Biochemist: A methionine on a helix, with lysines, glutamines and an aspartate around it, gives this patch of the target, a helicase or one domain of it, its mixed character: greasy in places, charged in others. The binder is an 88-residue minibinder that meets it with three helices. Everything said here about structure or binding comes from computation, not from measurement.

Target sequence: MKFRFLLWMLGLLMARASRNNPAFQQQLAGKDLTFQLQTADGKVARHFVVNDQRIRSASGTVAEPAFAIVFRDAAFGFDTLQAKNNQLAFMKGIQDKDIQIKGNPALVIWFQGLVKYLKPRKKTA

Starting binder: SLKEIKLKKLEKKLKRQDDRLEALLDENPDLSVSAYKHAPDYKKYKETGEKKKIKVPGMTEDEIYEAFEDIFNTIKRIEKTEKEIAAV

Co-folded model of the target and the binder:
Amino acid sequence: MKFRFLLWMLGLLMARASRNNPAFQQQLAGKDLTFQLQTADGKVARHFVVNDQRIRSASGTVAEPAFAIVFRDAAFGFDTLQAKNNQLAFMKGIQDKDIQIKGNPALVIWFQGLVKYLKPRKKTA
Amino acid sequence: SLKEIKLKKLEKKLKRQDDRLEALLDENPDLSVSAYKHAPDYKKYKETGEKKKIKVPGMTEDEIYEAFEDIFNTIKRIEKTEKEIAAV
Repeated sequence: MKFRFLLWMLGLLMARASRNNPAFQQQLAGKDLTFQLQTADGKVARHFVVNDQRIRSASGTVAEPAFAIVFRDAAFGFDTLQAKNNQLAFMKGIQDKDIQIKGNPALVIWFQGLVKYLKPRKKTA
Repeated sequence: SLKEIKLKKLEKKLKRQDDRLEALLDENPDLSVSAYKHAPDYKKYKETGEKKKIKVPGMTEDEIYEAFEDIFNTIKRIEKTEKEIAAV
């Protein structure tokens, strides 16, 4: 499924940005937490460990993440993370209950701020 | 071609709308957290007129609902523009 690969790529991009992008690094200051992204059926999941202004990731869930973002299914999760405007996609998904947030919503907003640093400028078809 | 011109115009409009949404959400972090938390409640309010009590530090209930209207109307405008782009 393309969503599993997308989550793996997200982890790689975040790890790279945590080493190489000062603005991204500033967003990690003071954070020591694990978060996860997953589908509701649990078939696709990845957790992200933030420590010492670095991010690492691995497949699967952890017992007590600081927050989890639960997408209704893999296709929806793929489309949401590929959306040009993450704030829009998340707000609409939450409004329609296609996205469930477990844990602190303020940390989800922080996560969306991280993702903005990872998206290349894309030509629109 | 005319399709390419129309798409470029719509994409510029979409960019302005996206920037507006980002500005609305970034201006007040407490309001933004509340908007994420209460997005389903606001949808119900628009459908039924029933207001749920919502607290945001430093804001009155009227100010909160006015700000939510700005946020969620911007979201609707973006969705409309995205549908127009898909129809081209």

Biochemist: That methionine is the target's M91. What surrounds it, and what does the starting binder place there?

Structural biologist: M91 shares its helix with L88, K92, I94, Q95 and D96, and a second helix brings P105, I109 and Q112. In the model, the binder's Y36, F72 and I75 all pack on M91. The starting binder is the first reference, and each mutant is compared with the reference of its moment.

Biochemist: Take S32W first. The binder's S32, on helix 2, only grazes the target's I109. What does a large aromatic do there?

Structural biologist: The mutant scores below the reference, which stays as it is. The model cannot settle W32 into a reliable position, so there are no new contacts to read. The likely problem is bulk: a wide, rigid ring may not fit where a small serine did.

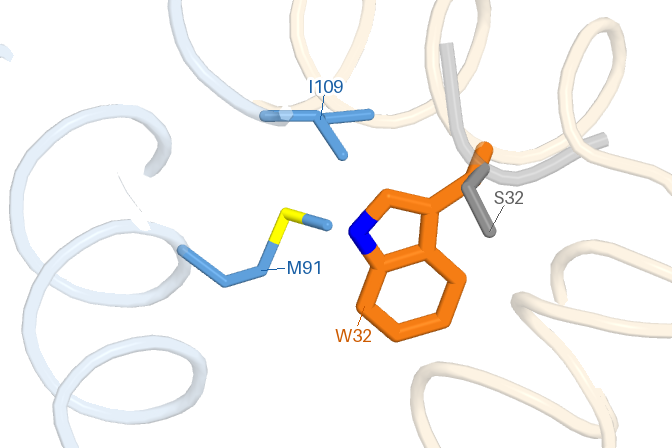
S32W on the binder, with the old side chain in gray, the new one in orange and the target's M91 and I109 in blue. Throughout, dashed lines are the polar contacts of just the one model drawn; the text goes by what most predictions agree on, which may be fewer bonds.

Biochemist: Next, K43R. The binder's K43, on helix 2, lies against the target's Q95 and forms a salt bridge with D96. Does the other long, positive side chain do as well?

Structural biologist: The edit is predicted to be harmless, with no real change in either direction, so it is not carried forward. R43 keeps both the packing on Q95 and the salt bridge with D96. Arginine has the same charge and a similar reach, which probably explains the tie.

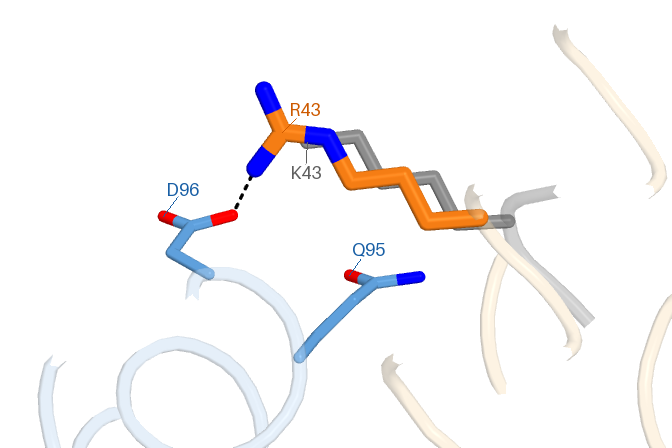
K43R on the binder, beside the target's Q95 and D96.

Biochemist: L25Y is on helix 1, where the binder's L25 packs on the target's Q87. Is there room for a tyrosine?

Structural biologist: This one is predicted to be severely damaging, and the reference keeps L25. The mutant has no dependable placement on the target. Tyrosine is bulkier and more rigid than leucine, so crowding is a reasonable inference.

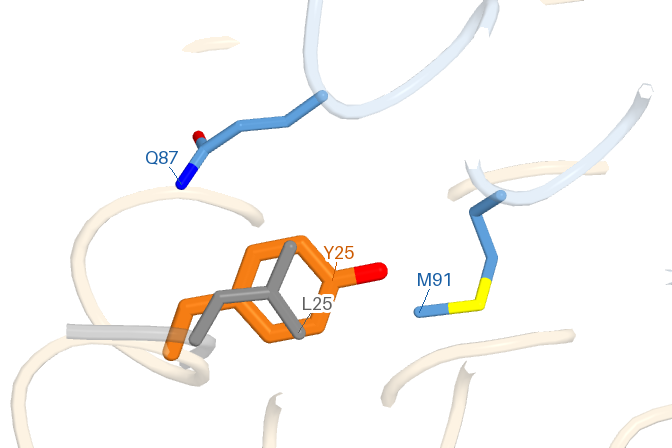
L25Y laid onto the reference's pose, near the target's Q87 and M91.

Biochemist: A35S is a much smaller edit. The binder's A35, on helix 2, makes only slight contact with the target's M91. Does one added hydroxyl matter?

Structural biologist: It is predicted to diminish binding by a large margin, so A35 remains. Again the model loses confidence in how the mutant docks. A polar group facing a greasy methionine may be unwelcome, though so large a drop is more than the faint original contact explains.

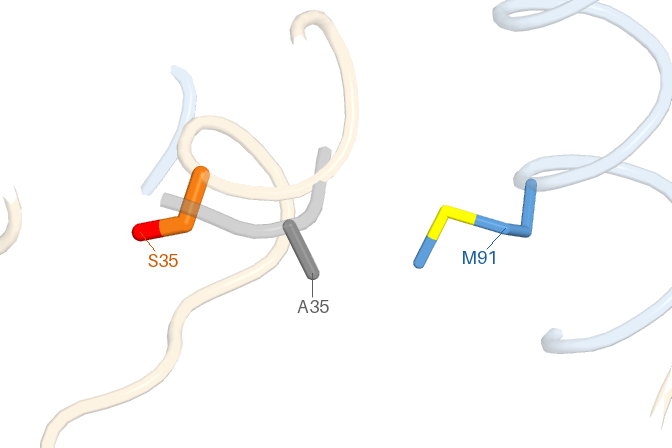
A35S laid onto the reference's pose, near the target's M91.

Biochemist: Back to position 32 with S32K, which swaps the serine that grazes I109 for a long, positively charged chain. How does that compare?

Structural biologist: The mutant scores far above the reference and replaces it, so K32 is carried forward. K32 packs on the target's I109 and adds a hydrogen bond to Q87. A long, flexible chain can plausibly serve both neighbors. The gain comes even though the binder's E22 loses its salt bridge with the target's K116.

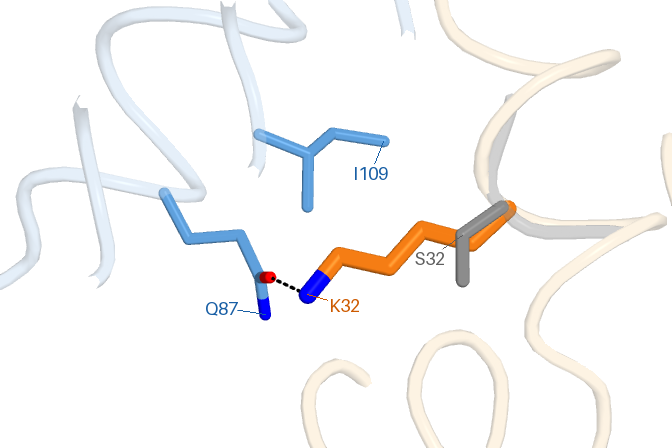
S32K on the binder, beside the target's Q87 and I109.

Biochemist: On helix 3, F72L alters a residue that packs on the target's M91 and Q95. Can leucine stand in for the ring?

Structural biologist: It is predicted to be harmful, and strongly so; F72 stays. No trustworthy arrangement of the mutant emerges. Leucine is still hydrophobic but smaller and not aromatic, so the lost ring surface is the likely cost.

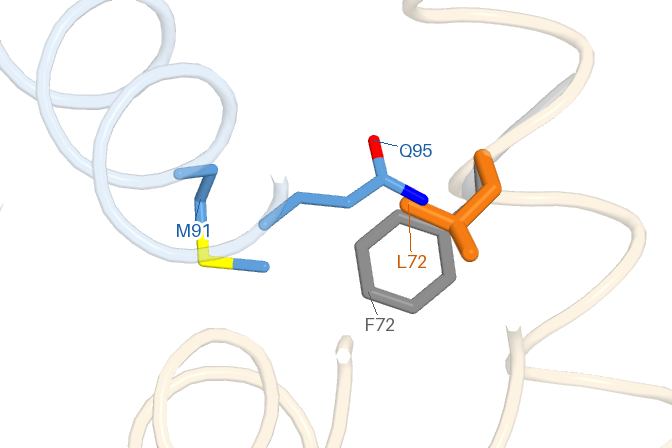
F72L laid onto the reference's pose, near the target's M91 and Q95.

Biochemist: Now a pair, K12I + Y36F. The binder's K12, on helix 1, has no steady contact with the target. Y36, on helix 2, packs on M91, I94, I109 and Q112 and also hydrogen-bonds to Q112. What happens when both change?

Structural biologist: The double mutant scores below the reference, so neither edit is kept. F36 holds all the packing but loses the hydrogen bond to Q112, and I12 still touches nothing steadily. The missing hydrogen bond is a plausible cost, but the pair was not separated, so K12I may share the blame.

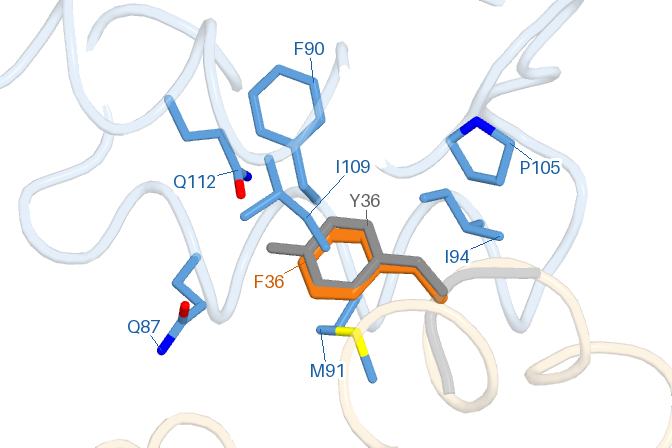
Y36F on the binder, with the target's Q87, F90, M91, I94, P105, I109 and Q112.

Biochemist: A39L enlarges a small helix 2 residue that packs on the target's I94 and Q95. Does more greasy surface help?

Structural biologist: The edit is predicted to be damaging, by a wide margin, and A39 is retained. The mutant's position on the target becomes uncertain. Since leucine is just as hydrophobic in kind, the likelier trouble is its size.

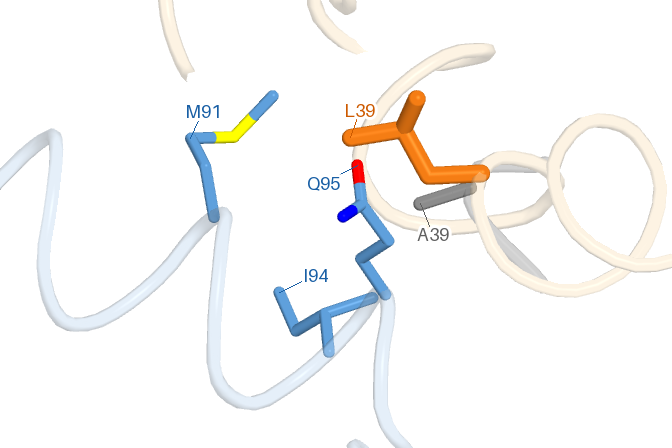
A39L on the binder, near the target's M91, I94 and Q95.

Biochemist: What about L21Y, on helix 1? The binder's L21 packs on the target's L88.

Structural biologist: It is predicted to be tolerated: the score is about level, and the reference keeps L21. Y21 still packs on L88, which fits a tyrosine's partly hydrophobic nature. Elsewhere, L25 loses its packing on Q87 and K32 its hydrogen bond to Q87, and the contacts don't show what makes up for that.

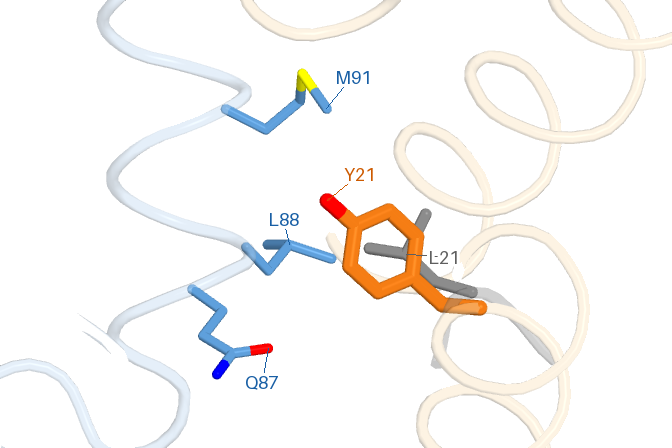
L21Y on the binder, with the target's Q87, L88 and M91.

Biochemist: K32Q tests the lysine now in the reference, which hydrogen-bonds to Q87 and packs on I109. Would a neutral polar chain be enough?

Structural biologist: The mutant scores below the reference, and K32 stays. Q32 still packs on I109 but no longer reaches Q87 with a hydrogen bond, even though A35 now packs on M91. Glutamine is shorter and uncharged, and either difference could account for the loss.

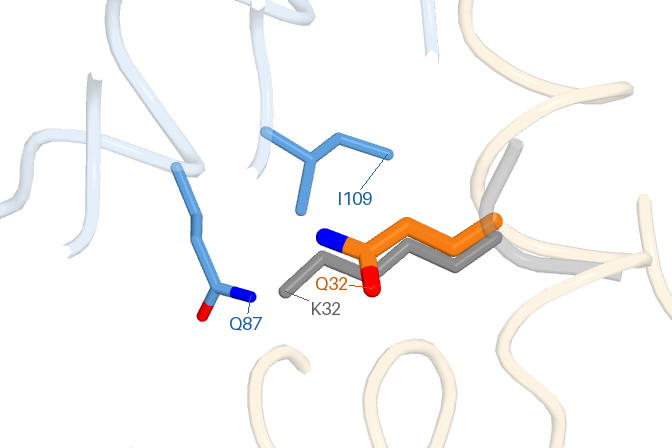
K32Q on the binder, beside the target's Q87 and I109.

Biochemist: L25Q returns to the leucine that packs on Q87. Could a glutamine pair with the target's glutamine instead?

Structural biologist: It does form that hydrogen bond, yet it is predicted to diminish binding greatly, so L25 stays. The whole binder shifts on the target, and K32 loses its own hydrogen bond to Q87. Giving up a hydrophobic side chain for a polar one is the probable cost.

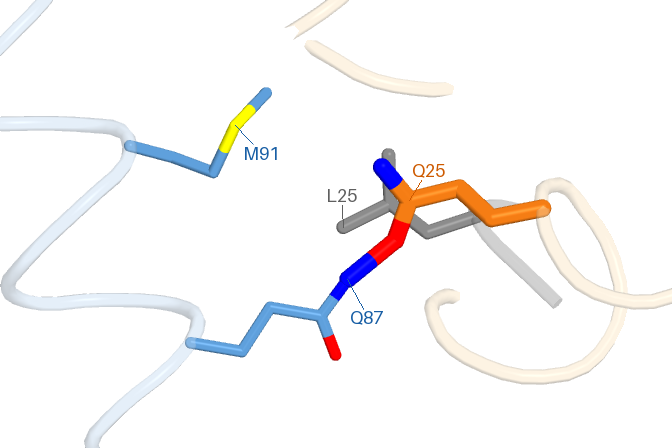
L25Q on the binder, with the target's Q87 and M91.

Biochemist: D18N removes a negative charge from helix 1. The binder's D18 hydrogen-bonds to the target's N85. Does the neutral version hold up?

Structural biologist: The edit is predicted to be advantageous, a plain gain, and N18 joins K32 in the reference. N18 keeps the hydrogen bond to N85. The listed contact is the same before and after, so it doesn't explain the improvement.

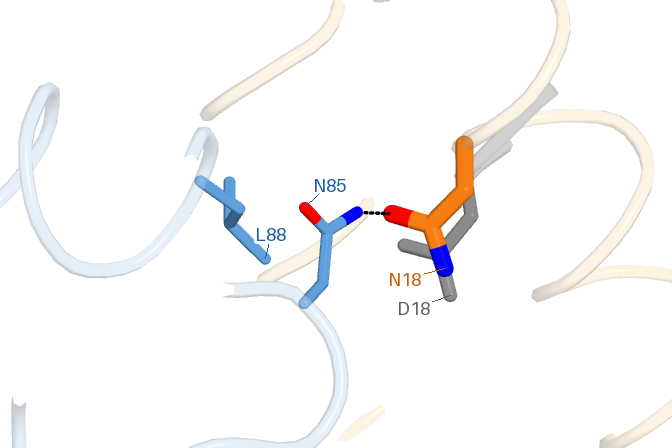
D18N on the binder, beside the target's N85 and L88.

Biochemist: Another pair: A35E + E79D. A35 grazes the target's M91, while E79, on helix 3, packs on K92 and forms a salt bridge with it. What do the two edits do together?

Structural biologist: They are predicted to be very harmful, and both are dropped. The model offers no convincing placement for either new side chain. A charged residue near M91 is a plausible problem, as is the shorter acid facing K92, but nothing here separates them.

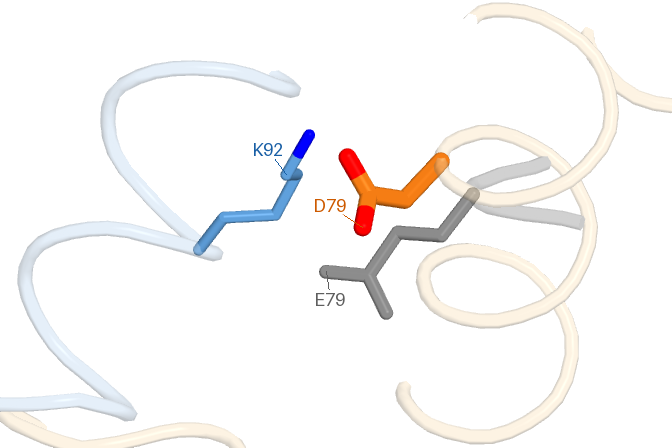
E79D laid onto the reference's pose, near the target's K92.

Biochemist: Y36F + K43E combines the loss of a hydroxyl with a reversed charge. Y36 packs on M91, I94, I109 and Q112 and hydrogen-bonds to Q112; K43 packs on Q95 and pairs with D96. How does this mutant fare?

Structural biologist: It scores far below the reference, which is unchanged. Neither new residue is placed with confidence. E43 would set a negative charge near the target's D96, so repulsion is a fair inference, but Y36F came along too and its share is unknown.

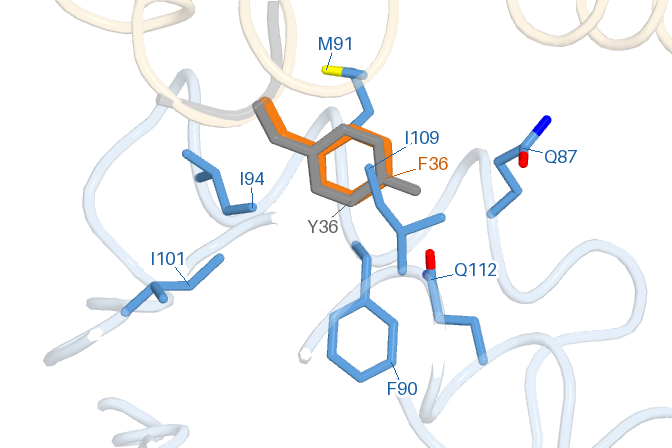
Y36F on the binder, with the target's Q87, F90, M91, I94, I101, I109 and Q112.

Biochemist: I75T is on helix 3, where the binder's I75 packs on the target's L88 and M91. Does a smaller, more polar side chain still cover them?

Structural biologist: Only in part, and it is predicted to be damaging; I75 stays. T75 still packs on L88 but loses M91. Reduced hydrophobic surface is the likely reason.

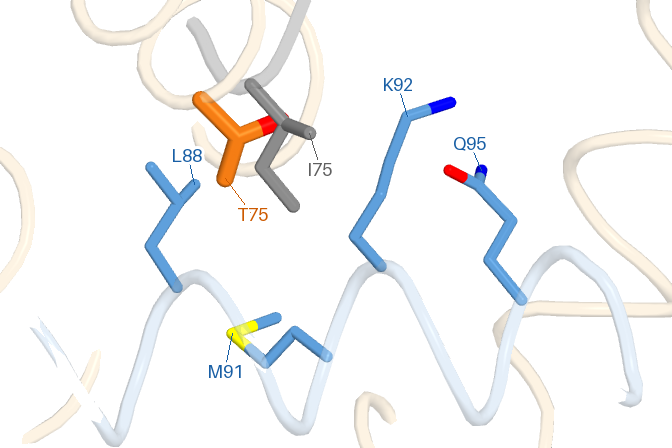
I75T on the binder, with the target's L88, M91, K92 and Q95.

Biochemist: Then D26E + E82K. The binder's D26, on helix 1, barely meets the target's Q87, and E82, on helix 3, barely meets L88. Do edits at such marginal positions register?

Structural biologist: The pair is predicted to boost binding, a plain gain, and both edits enter the reference. Their own contacts stay marginal. Elsewhere, L25 now also packs on M91 and K37 packs on P105, while E79 loses both its packing on K92 and its salt bridge there. The added packing may help, but credit can't be divided between the edits.

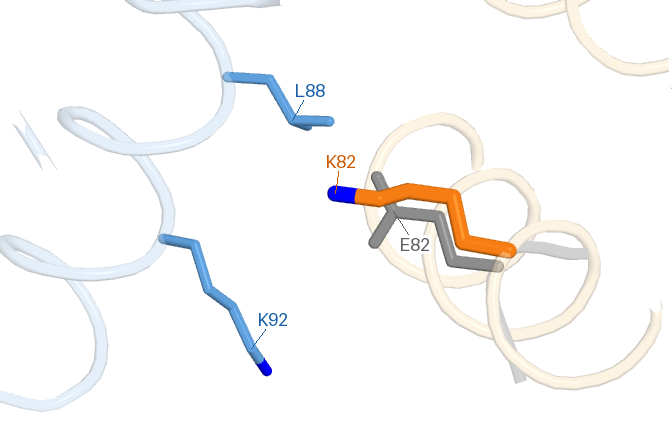
E82K on the binder, beside the target's L88 and K92.

Biochemist: So which design comes out on top?

Structural biologist: The one carrying S32K + D18N + D26E + E82K. It scores far above the starting binder, and its modelled interface is confident. Whether it truly binds is unknown.

Final binder: SLKEIKLKKLEKKLKRQNDRLEALLEENPDLKVSAYKHAPDYKKYKETGEKKKIKVPGMTEDEIYEAFEDIFNTIKRIEKTKKEIAAV

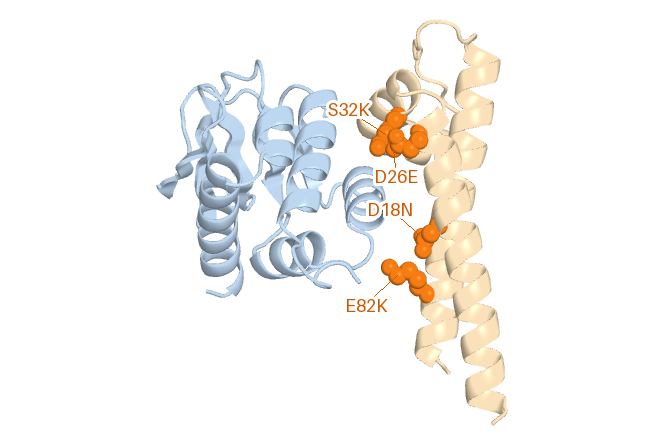
The whole final complex, with the target in pale blue, the binder in pale orange and the side chains that differ from the start as orange spheres.

Biochemist: What, then, does this target want from a binder?

Structural biologist: The predictions favor a hydrophobic core around M91 and L88. F72 should stay aromatic, I75 should stay greasy, and L25 does best as leucine, since both a larger ring and a polar chain there are predicted to cost a great deal. Position 21 is more forgiving: leucine and tyrosine score alike against L88.

Biochemist: And on helix 2?

Structural biologist: Keep A39 small, and A35 as alanine; serine alone is predicted to be harmful at 35, while the glutamate was tested only alongside another edit. At 32, lysine is favored over serine, glutamine and tryptophan, reaching Q87 while packing on I109. At 43, a positive charge suits D96, and lysine and arginine serve equally; a negative one looks risky, though it was never tested alone. Y36 is best kept, with the same doubt, because both mutants lacking its hydroxyl carried a second edit.

Biochemist: And the polar edge?

Structural biologist: Asparagine is favored over aspartate at 18, beside N85. The E79 salt bridge with K92 appears dispensable, since the best design lacks it. Above all, the predictions advise against trading well-packed hydrophobic surface for a new hydrogen bond, and against forcing bulk into the tight spots.